The target is a SinR family protein from Pasteurellaceae.

Target sequence (residues cited without a prefix): MKNYLISYDLHSPHQDYSSLINKIKTAPYWAKVNDSAWFIKSPLTTMQIVNQLEQEIDHNDVVFVAEMSSCGWSKSLDQDVQSFIFNNWNA

Starting antibody Fv (heavy chain H: and light chain L:, each numbered sequentially): VH: QVQLVQSGAEVKKPGSSVKVSCKASGGTLSSYYINWVRQAPGQGLEWMGGIVPFAGTANYAQKFQGRVTITADKSTSTAYMELSSLRSEDTAVYYCARELDDDYVPKYAMGVWGQGTTVTVSS VL: QSVLTQPPSASGTPGQRVTISCSGSSSIFGRNGVNWYQQLPGTAPKLLIYDNNKRPSGVPDRFSGSKSGTSASLAISGLQSEDEADYYCAAPGGDGLTQVFGGGIKLTVL

The two are predicted to dock like this:
């Protein structure tokens, strides 16, 4: 599996984005990095992930998916997220 | 509050199959890992398998591989477990359980349980 | 083969603190947290503790959990007659797609 950063910018102030979040959480491995960014592991390509996530957003919204060779974080990252990424990076 | 409502009790003959349903009320199953767990009379909990309905891929305990089929219908928020080639040893209560929702990482815990479905296999 | 081992029974008296144990391999306990389920007689199991020491909403704080190395513990302070139940530890497999239960422990309140 490959390690991905998902970043999004959501511009519909009255829209419920729970379907996007639920879609991200269907990945075998996921972690919330911040309010607009998530770590996942997936066997899919970047564009396959984008195509899945686009179904859950409006045309005004932006989704960006990057495959990562490494990542790092500040101490303020959620402790469970730090542990999860560290423990599962090579899974 | 999500509740899981399972299909009713079944009495089956050896060699037949049973299909148990698990439907969400007040919430969804589609993005959550749905586990199936059974408990024979006087015995402990035994994990059978699970599925994420949107992903469509089921995972099975080795003991049940080849006899159990787990499926889901996303449009009705219903998961199914079918057990074939029934034996008297398959007499048990069968539970569905949805994973606990978490904001940050998966906890892989069974947070919401169905009421259970009693399956009795007798001649 | 179970990778989680629990003693078959435990007992205590009302008001006592009791500890219920669960042993697991380092590969299971090193990757993901241990979960605890309570099953009252004639009812479905209920999540009691998750991720070693966290309580779901509605579970009293007299229930607590811990994990150290290959051992996990559930502690019940202020034991009540209603706590008489079966208690199961569980752990997800390394990828989180499988689950393993301990054999369960019957707690009797005398």

All structures and binding outcomes here come from prediction rather than measurement.

After L:p.Lys54Arg, the binder likely binds as before. This CDR-L2 residue forms a salt bridge with Asp80, on a target helix, whether it is lysine or arginine. Either positive group appears to serve, and the starting design remains the incumbent.

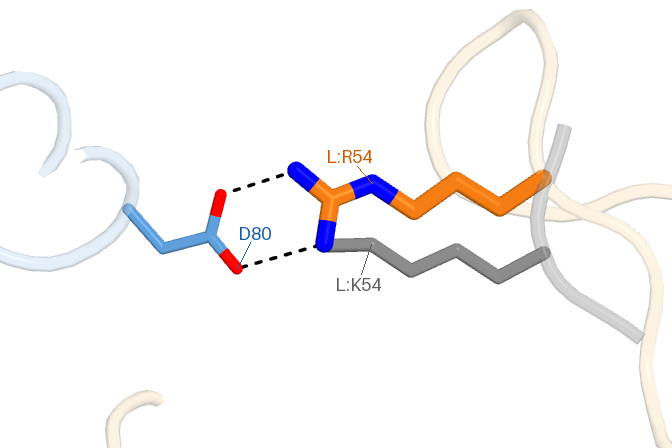
L:p.Lys54Arg, with the old side chain in gray, the new one in orange and target Asp80 in blue. Throughout, dashed lines are the polar contacts of just the one model drawn; the text goes by what most predictions agree on, which may be fewer bonds.

The mutant H:p.Tyr104Lys/L:p.Gly94Asp is probably a worse binder. In CDR-H3, H:Tyr104 makes a backbone-to-backbone hydrogen bond with Lys32 and rests against Lys32, Asp78 and Val81. Lysine keeps the bond but loses the packing against Lys32, plausibly because a flexible cation suits that neighbour less than a ring does. In CDR-L3, L:Asp94 gives up glycine's faint contacts with Tyr29 and Asn88. Either mutation could be responsible, and neither is kept.

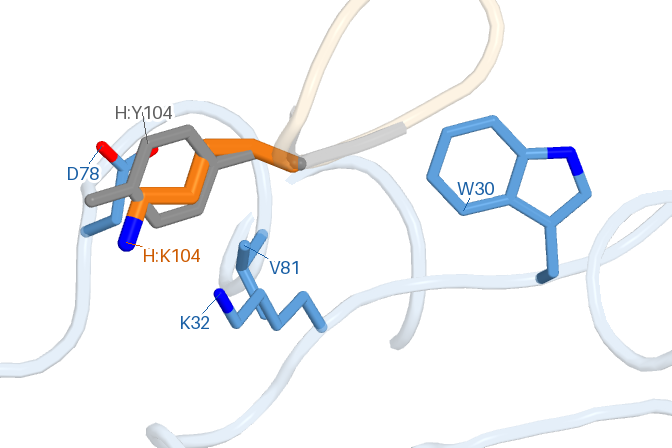
H:p.Tyr104Lys beside target Trp30, Lys32, Asp78 and Val81.

Once H:p.Ser31Tyr is made, the predicted interaction with the target is strengthened. Both residues at this CDR-H1 position lie against Asn22, on a target helix, while H:Phe54 loosens its contact with Thr26 in the mutant. The ring may offer Asn22 a broader surface, although the contacts alone do not explain the gain. This mutant becomes the incumbent.

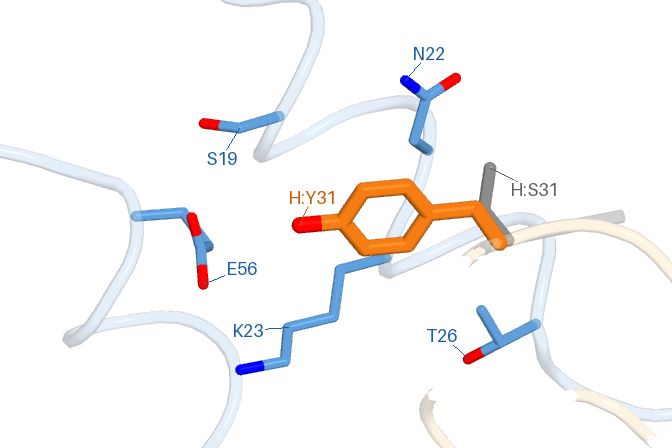
H:p.Ser31Tyr with target Ser19, Asn22, Lys23, Thr26 and Glu56.

Under L:p.Gly93Asp/L:p.Leu97Ile, binding is expected to be worse. Neither glycine nor aspartate at L:93 makes a lasting contact with the target. Further along CDR-L3, L:Leu97 sits against the loop residue Pro28, which isoleucine only grazes. Moving the side-chain branch may spoil that fit, or replacing glycine may disturb the binder's loop. The incumbent stands.

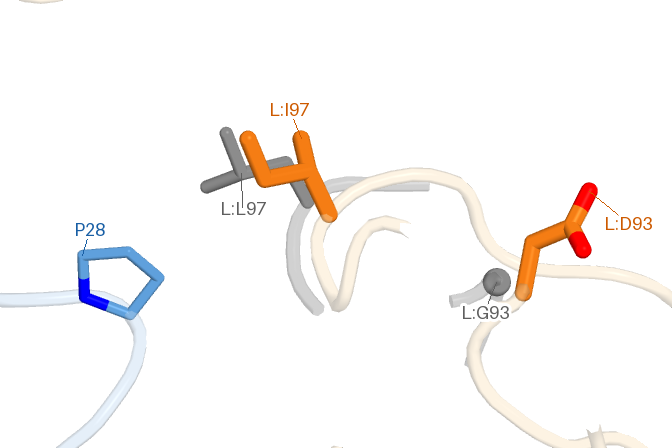
L:p.Gly93Asp/L:p.Leu97Ile with target Pro28.

With H:p.Pro106Leu/L:p.Lys54Leu/L:p.Gly96Ala in place, predicted binding falls sharply. H:Leu106 retains proline's contacts with Trp30 and Phe84 and adds a backbone hydrogen bond to Trp30, while L:Ala96 settles against Tyr29. However, L:Leu54 cannot form the salt bridge to Asp80, H:Tyr104 no longer leans on Lys32, and L:Asp95 loses its backbone hydrogen bond to Tyr29. The missing charge and a shifted CDR-H3 are both plausible causes. The mutant is discarded.

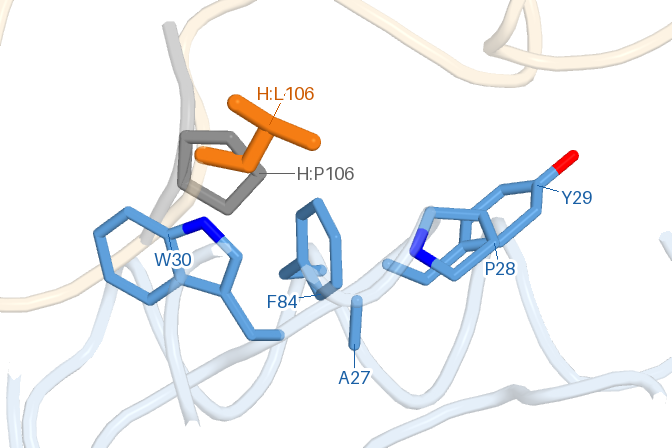
H:p.Pro106Leu among target Ala27, Pro28, Tyr29, Trp30 and Phe84.

If the incumbent receives H:p.Ala55Ser, it is predicted to bind about as strongly. This CDR-H2 position has no consistent target contact with either side chain, so the added hydroxyl apparently finds no partner there. Neighbouring H:Phe54 regains its fit against Thr26 without evident benefit, and the mutation is not carried forward.

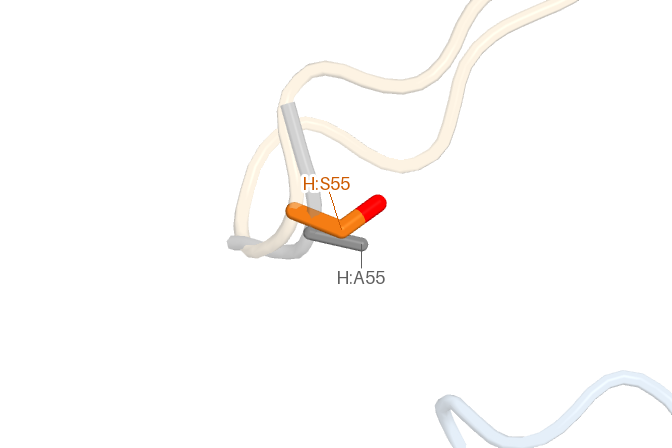
H:p.Ala55Ser, with no target residue near enough to be drawn.

After L:p.Asn32His/L:p.Asp95Asn, the binder likely binds much as it did. In CDR-L1, histidine exchanges glancing contacts with Phe84 and Asn88 for equally slight ones with Tyr29 and Asn88. L:Asn95 preserves the backbone hydrogen bond to Tyr29, which suggests that this bond does not need aspartate's charge. The incumbent is unchanged.

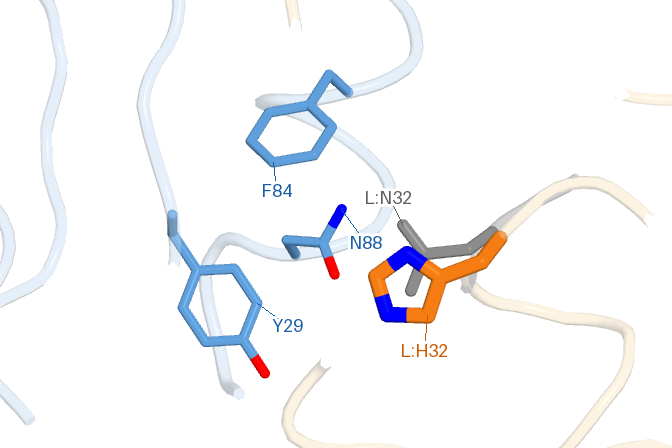
L:p.Asn32His near target Tyr29, Phe84 and Asn88.

The mutant H:p.Pro106Tyr/H:p.Tyr108Phe is probably a far worse binder. H:Tyr106 gains a backbone hydrogen bond with Trp30 but loses proline's contact with Phe84. H:Phe108 lies against Tyr29 and Phe84, yet the hydrogen bond to the Pro28 backbone disappears along with the hydroxyl. The packing of H:Tyr104 against Lys32 is lost again, hinting that proline's rigid ring positions the surrounding loop. The two effects cannot be separated, and both mutations are dropped.

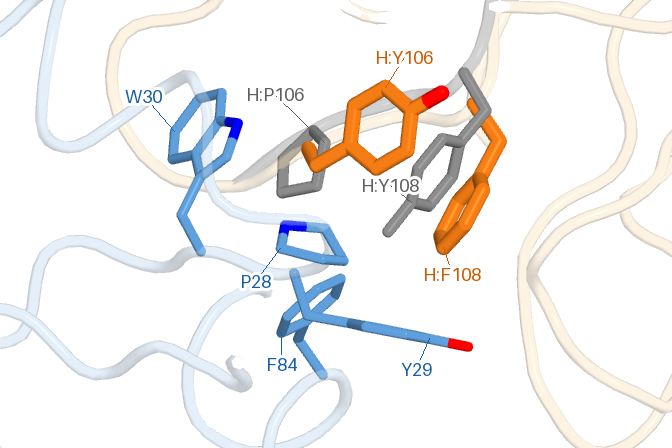
H:p.Pro106Tyr/H:p.Tyr108Phe with target Pro28, Tyr29, Trp30 and Phe84.

Once H:p.Val52Ile/H:p.Phe54Ile/L:p.Lys54Arg is made, the modelled interaction is strengthened. In CDR-H2, H:Ile52 keeps valine's contact with Thr26, and H:Ile54 fits against the same threonine, which phenylalanine only brushes in the incumbent. L:Arg54 maintains the salt bridge to Asp80. Since that mutation is neutral alone, the gain probably comes from one or both isoleucines, whose branched aliphatic chains may suit threonine's small, partly nonpolar surface. All three mutations pass into the new incumbent.

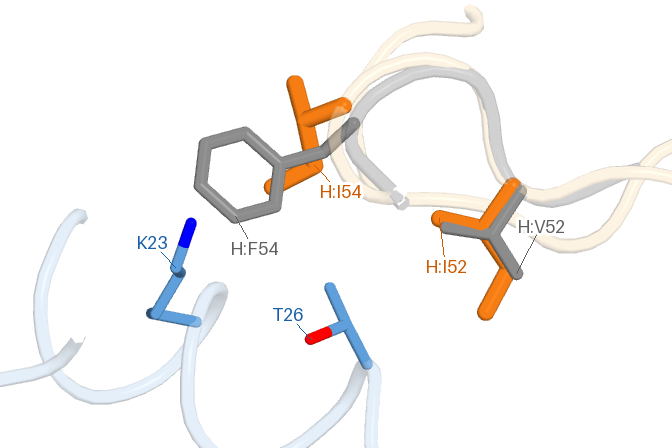
H:p.Val52Ile/H:p.Phe54Ile beside target Lys23 and Thr26.

Under H:p.Val105Tyr/L:p.Gly30Glu/L:p.Gly94Asp, computed binding is worse. H:Tyr105 touches the same residues as valine: Ala31, Asp80, Val81 and Phe84. Around it, however, H:Tyr104 parts from Asp78, H:Lys107 loses its salt bridge with Asp80, and H:Tyr108 leaves Phe84, as though the larger ring crowds the site. L:Glu30 gains a backbone hydrogen bond to Asn87, and L:Asp94 retains the one glycine now makes to Tyr29. The light-chain mutations may still share the blame, and the incumbent stands.

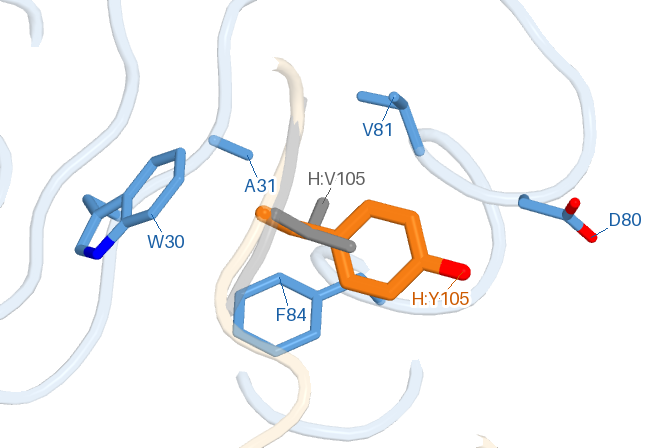
H:p.Val105Tyr among target Trp30, Ala31, Asp80, Val81 and Phe84.

With H:p.Tyr104Trp/L:p.Gly30Thr in place, predicted binding stays level. Tryptophan reproduces tyrosine's backbone bond with Lys32 and its packing against Lys32, Asp78 and Val81. Set beside the lysine mutant, this suggests that the site favors an aromatic face but does not need the tyrosine hydroxyl. L:Thr30, like glycine, only skims Asn87. Neither mutation is retained.

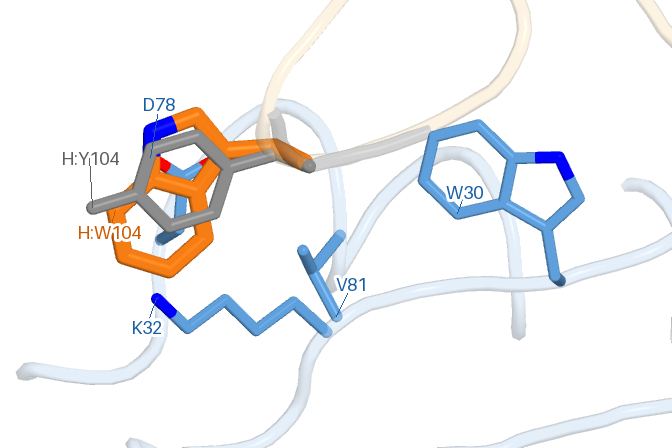
H:p.Tyr104Trp with target Trp30, Lys32, Asp78 and Val81.

If the incumbent receives H:p.Tyr31Phe/L:p.Gly96Ala, it is expected to bind more strongly. H:Phe31 stays against Asn22 without the hydroxyl. Where glycine scarcely reaches Tyr29, L:Ala96 nestles against that strand residue and makes a backbone hydrogen bond to it, while the bond from L:Gly94 is lost. The added methyl is a plausible source of the gain, though neither mutation is tested alone. If so, its companions presumably outweigh it in the earlier triple mutant. This design becomes the incumbent.

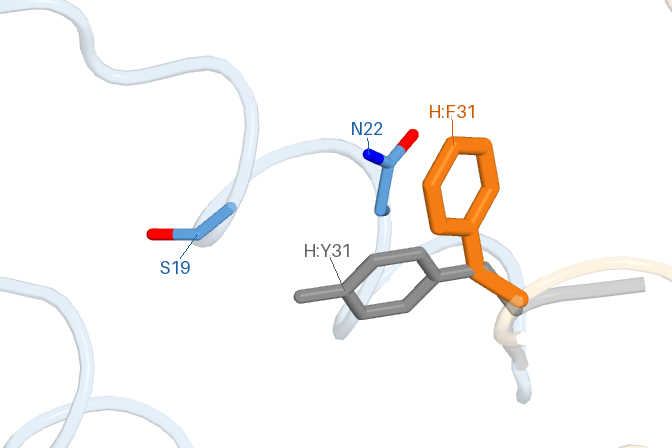
H:p.Tyr31Phe beside target Ser19 and Asn22.

After L:p.Arg54Lys, the binder likely binds as before. Restoring lysine leaves the salt bridge to Asp80 intact, again suggesting that the charge matters more than the group that carries it. The incumbent keeps its arginine.

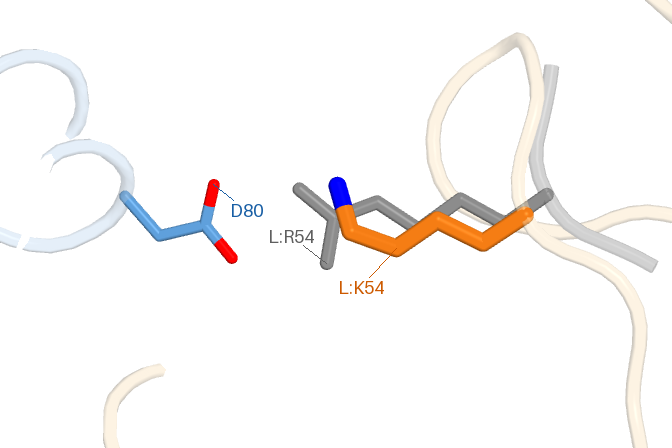
L:p.Arg54Lys with target Asp80.

The mutant H:p.Phe31Ser/H:p.Lys107Arg is probably a neutral change. H:Ser31 still meets Asn22, and H:Arg107 preserves the salt bridge to Asp80. Given the earlier gain from tyrosine at H:31, either the ring matters less in this background or arginine offsets its loss; the contacts do not say which. The incumbent is retained.

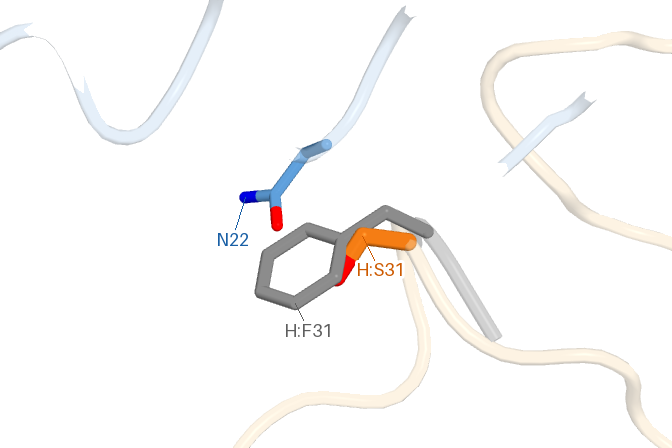
H:p.Phe31Ser beside target Asn22.

Once H:p.Asp103Gly/H:p.Pro106Ala is made, the predicted interaction is severely undermined. H:Asp103 lightly touches Lys25, Trp30, Lys32 and Trp38, whereas glycine reaches only Trp30. H:Ala106 stays against Trp30 and Phe84 and adds a backbone hydrogen bond with Trp30, but H:Asp102 loses its backbone bond to Lys25. Both mutations give the main chain more freedom, so a less well organized CDR-H3 is a reasonable inference. Neither is kept.

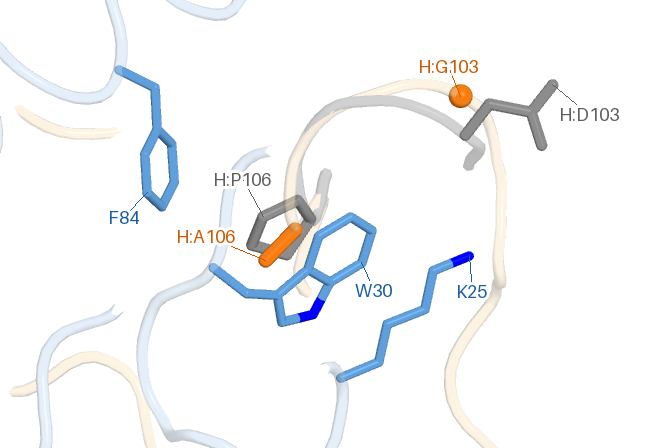
H:p.Asp103Gly/H:p.Pro106Ala with target Lys25, Trp30 and Phe84.

The best design overall carries H:p.Ser31Phe/H:p.Val52Ile/H:p.Phe54Ile/L:p.Lys54Arg/L:p.Gly96Ala. It is predicted to bind far better than the starting Fv, and its interface is modelled with confidence.

Final sequence: VH: QVQLVQSGAEVKKPGSSVKVSCKASGGTLSFYYINWVRQAPGQGLEWMGGIIPIAGTANYAQKFQGRVTITADKSTSTAYMELSSLRSEDTAVYYCARELDDDYVPKYAMGVWGQGTTVTVSS VL: QSVLTQPPSASGTPGQRVTISCSGSSSIFGRNGVNWYQQLPGTAPKLLIYDNNRRPSGVPDRFSGSKSGTSASLAISGLQSEDEADYYCAAPGGDALTQVFGGGIKLTVL

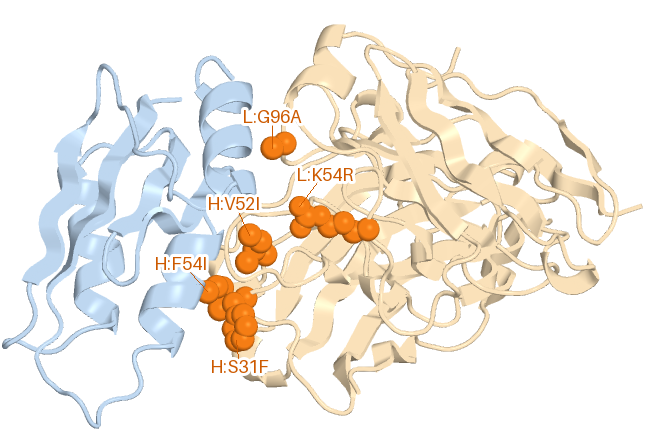
The final complex, with the target in pale blue, the binder in pale orange and the side chains that differ from the start as orange spheres.

The predictions favor a binder whose CDR-H3 spans the target strand from Tyr29 to Lys32 and the helical face bearing Asp80, Val81 and Phe84. That loop does best with an aromatic residue at H:104, compact valine at H:105, proline at H:106 and tyrosine at H:108, which bonds to the Pro28 backbone. Complementary charges flank this core: H:Asp101 pairs with Lys25, and lysine or arginine at H:107 and L:54 pairs with Asp80.

The predicted gains lie around the edges. They accompany isoleucines at H:52 and H:54 against Thr26, alanine at L:96 against Tyr29, and an aromatic residue at H:31 against Asn22, although that ring may be dispensable. Leucine at L:97 maintains the contact with Pro28.

The changes to avoid are inferred from combined mutants, so each carries some doubt. They include lysine at H:104, a bulky ring at H:105, loss of the charge at L:54, and aspartate in place of glycine at L:93 or L:94. The strongest warning concerns H:Pro106: every mutant that replaces it gains a backbone hydrogen bond to Trp30, yet is predicted to bind far worse.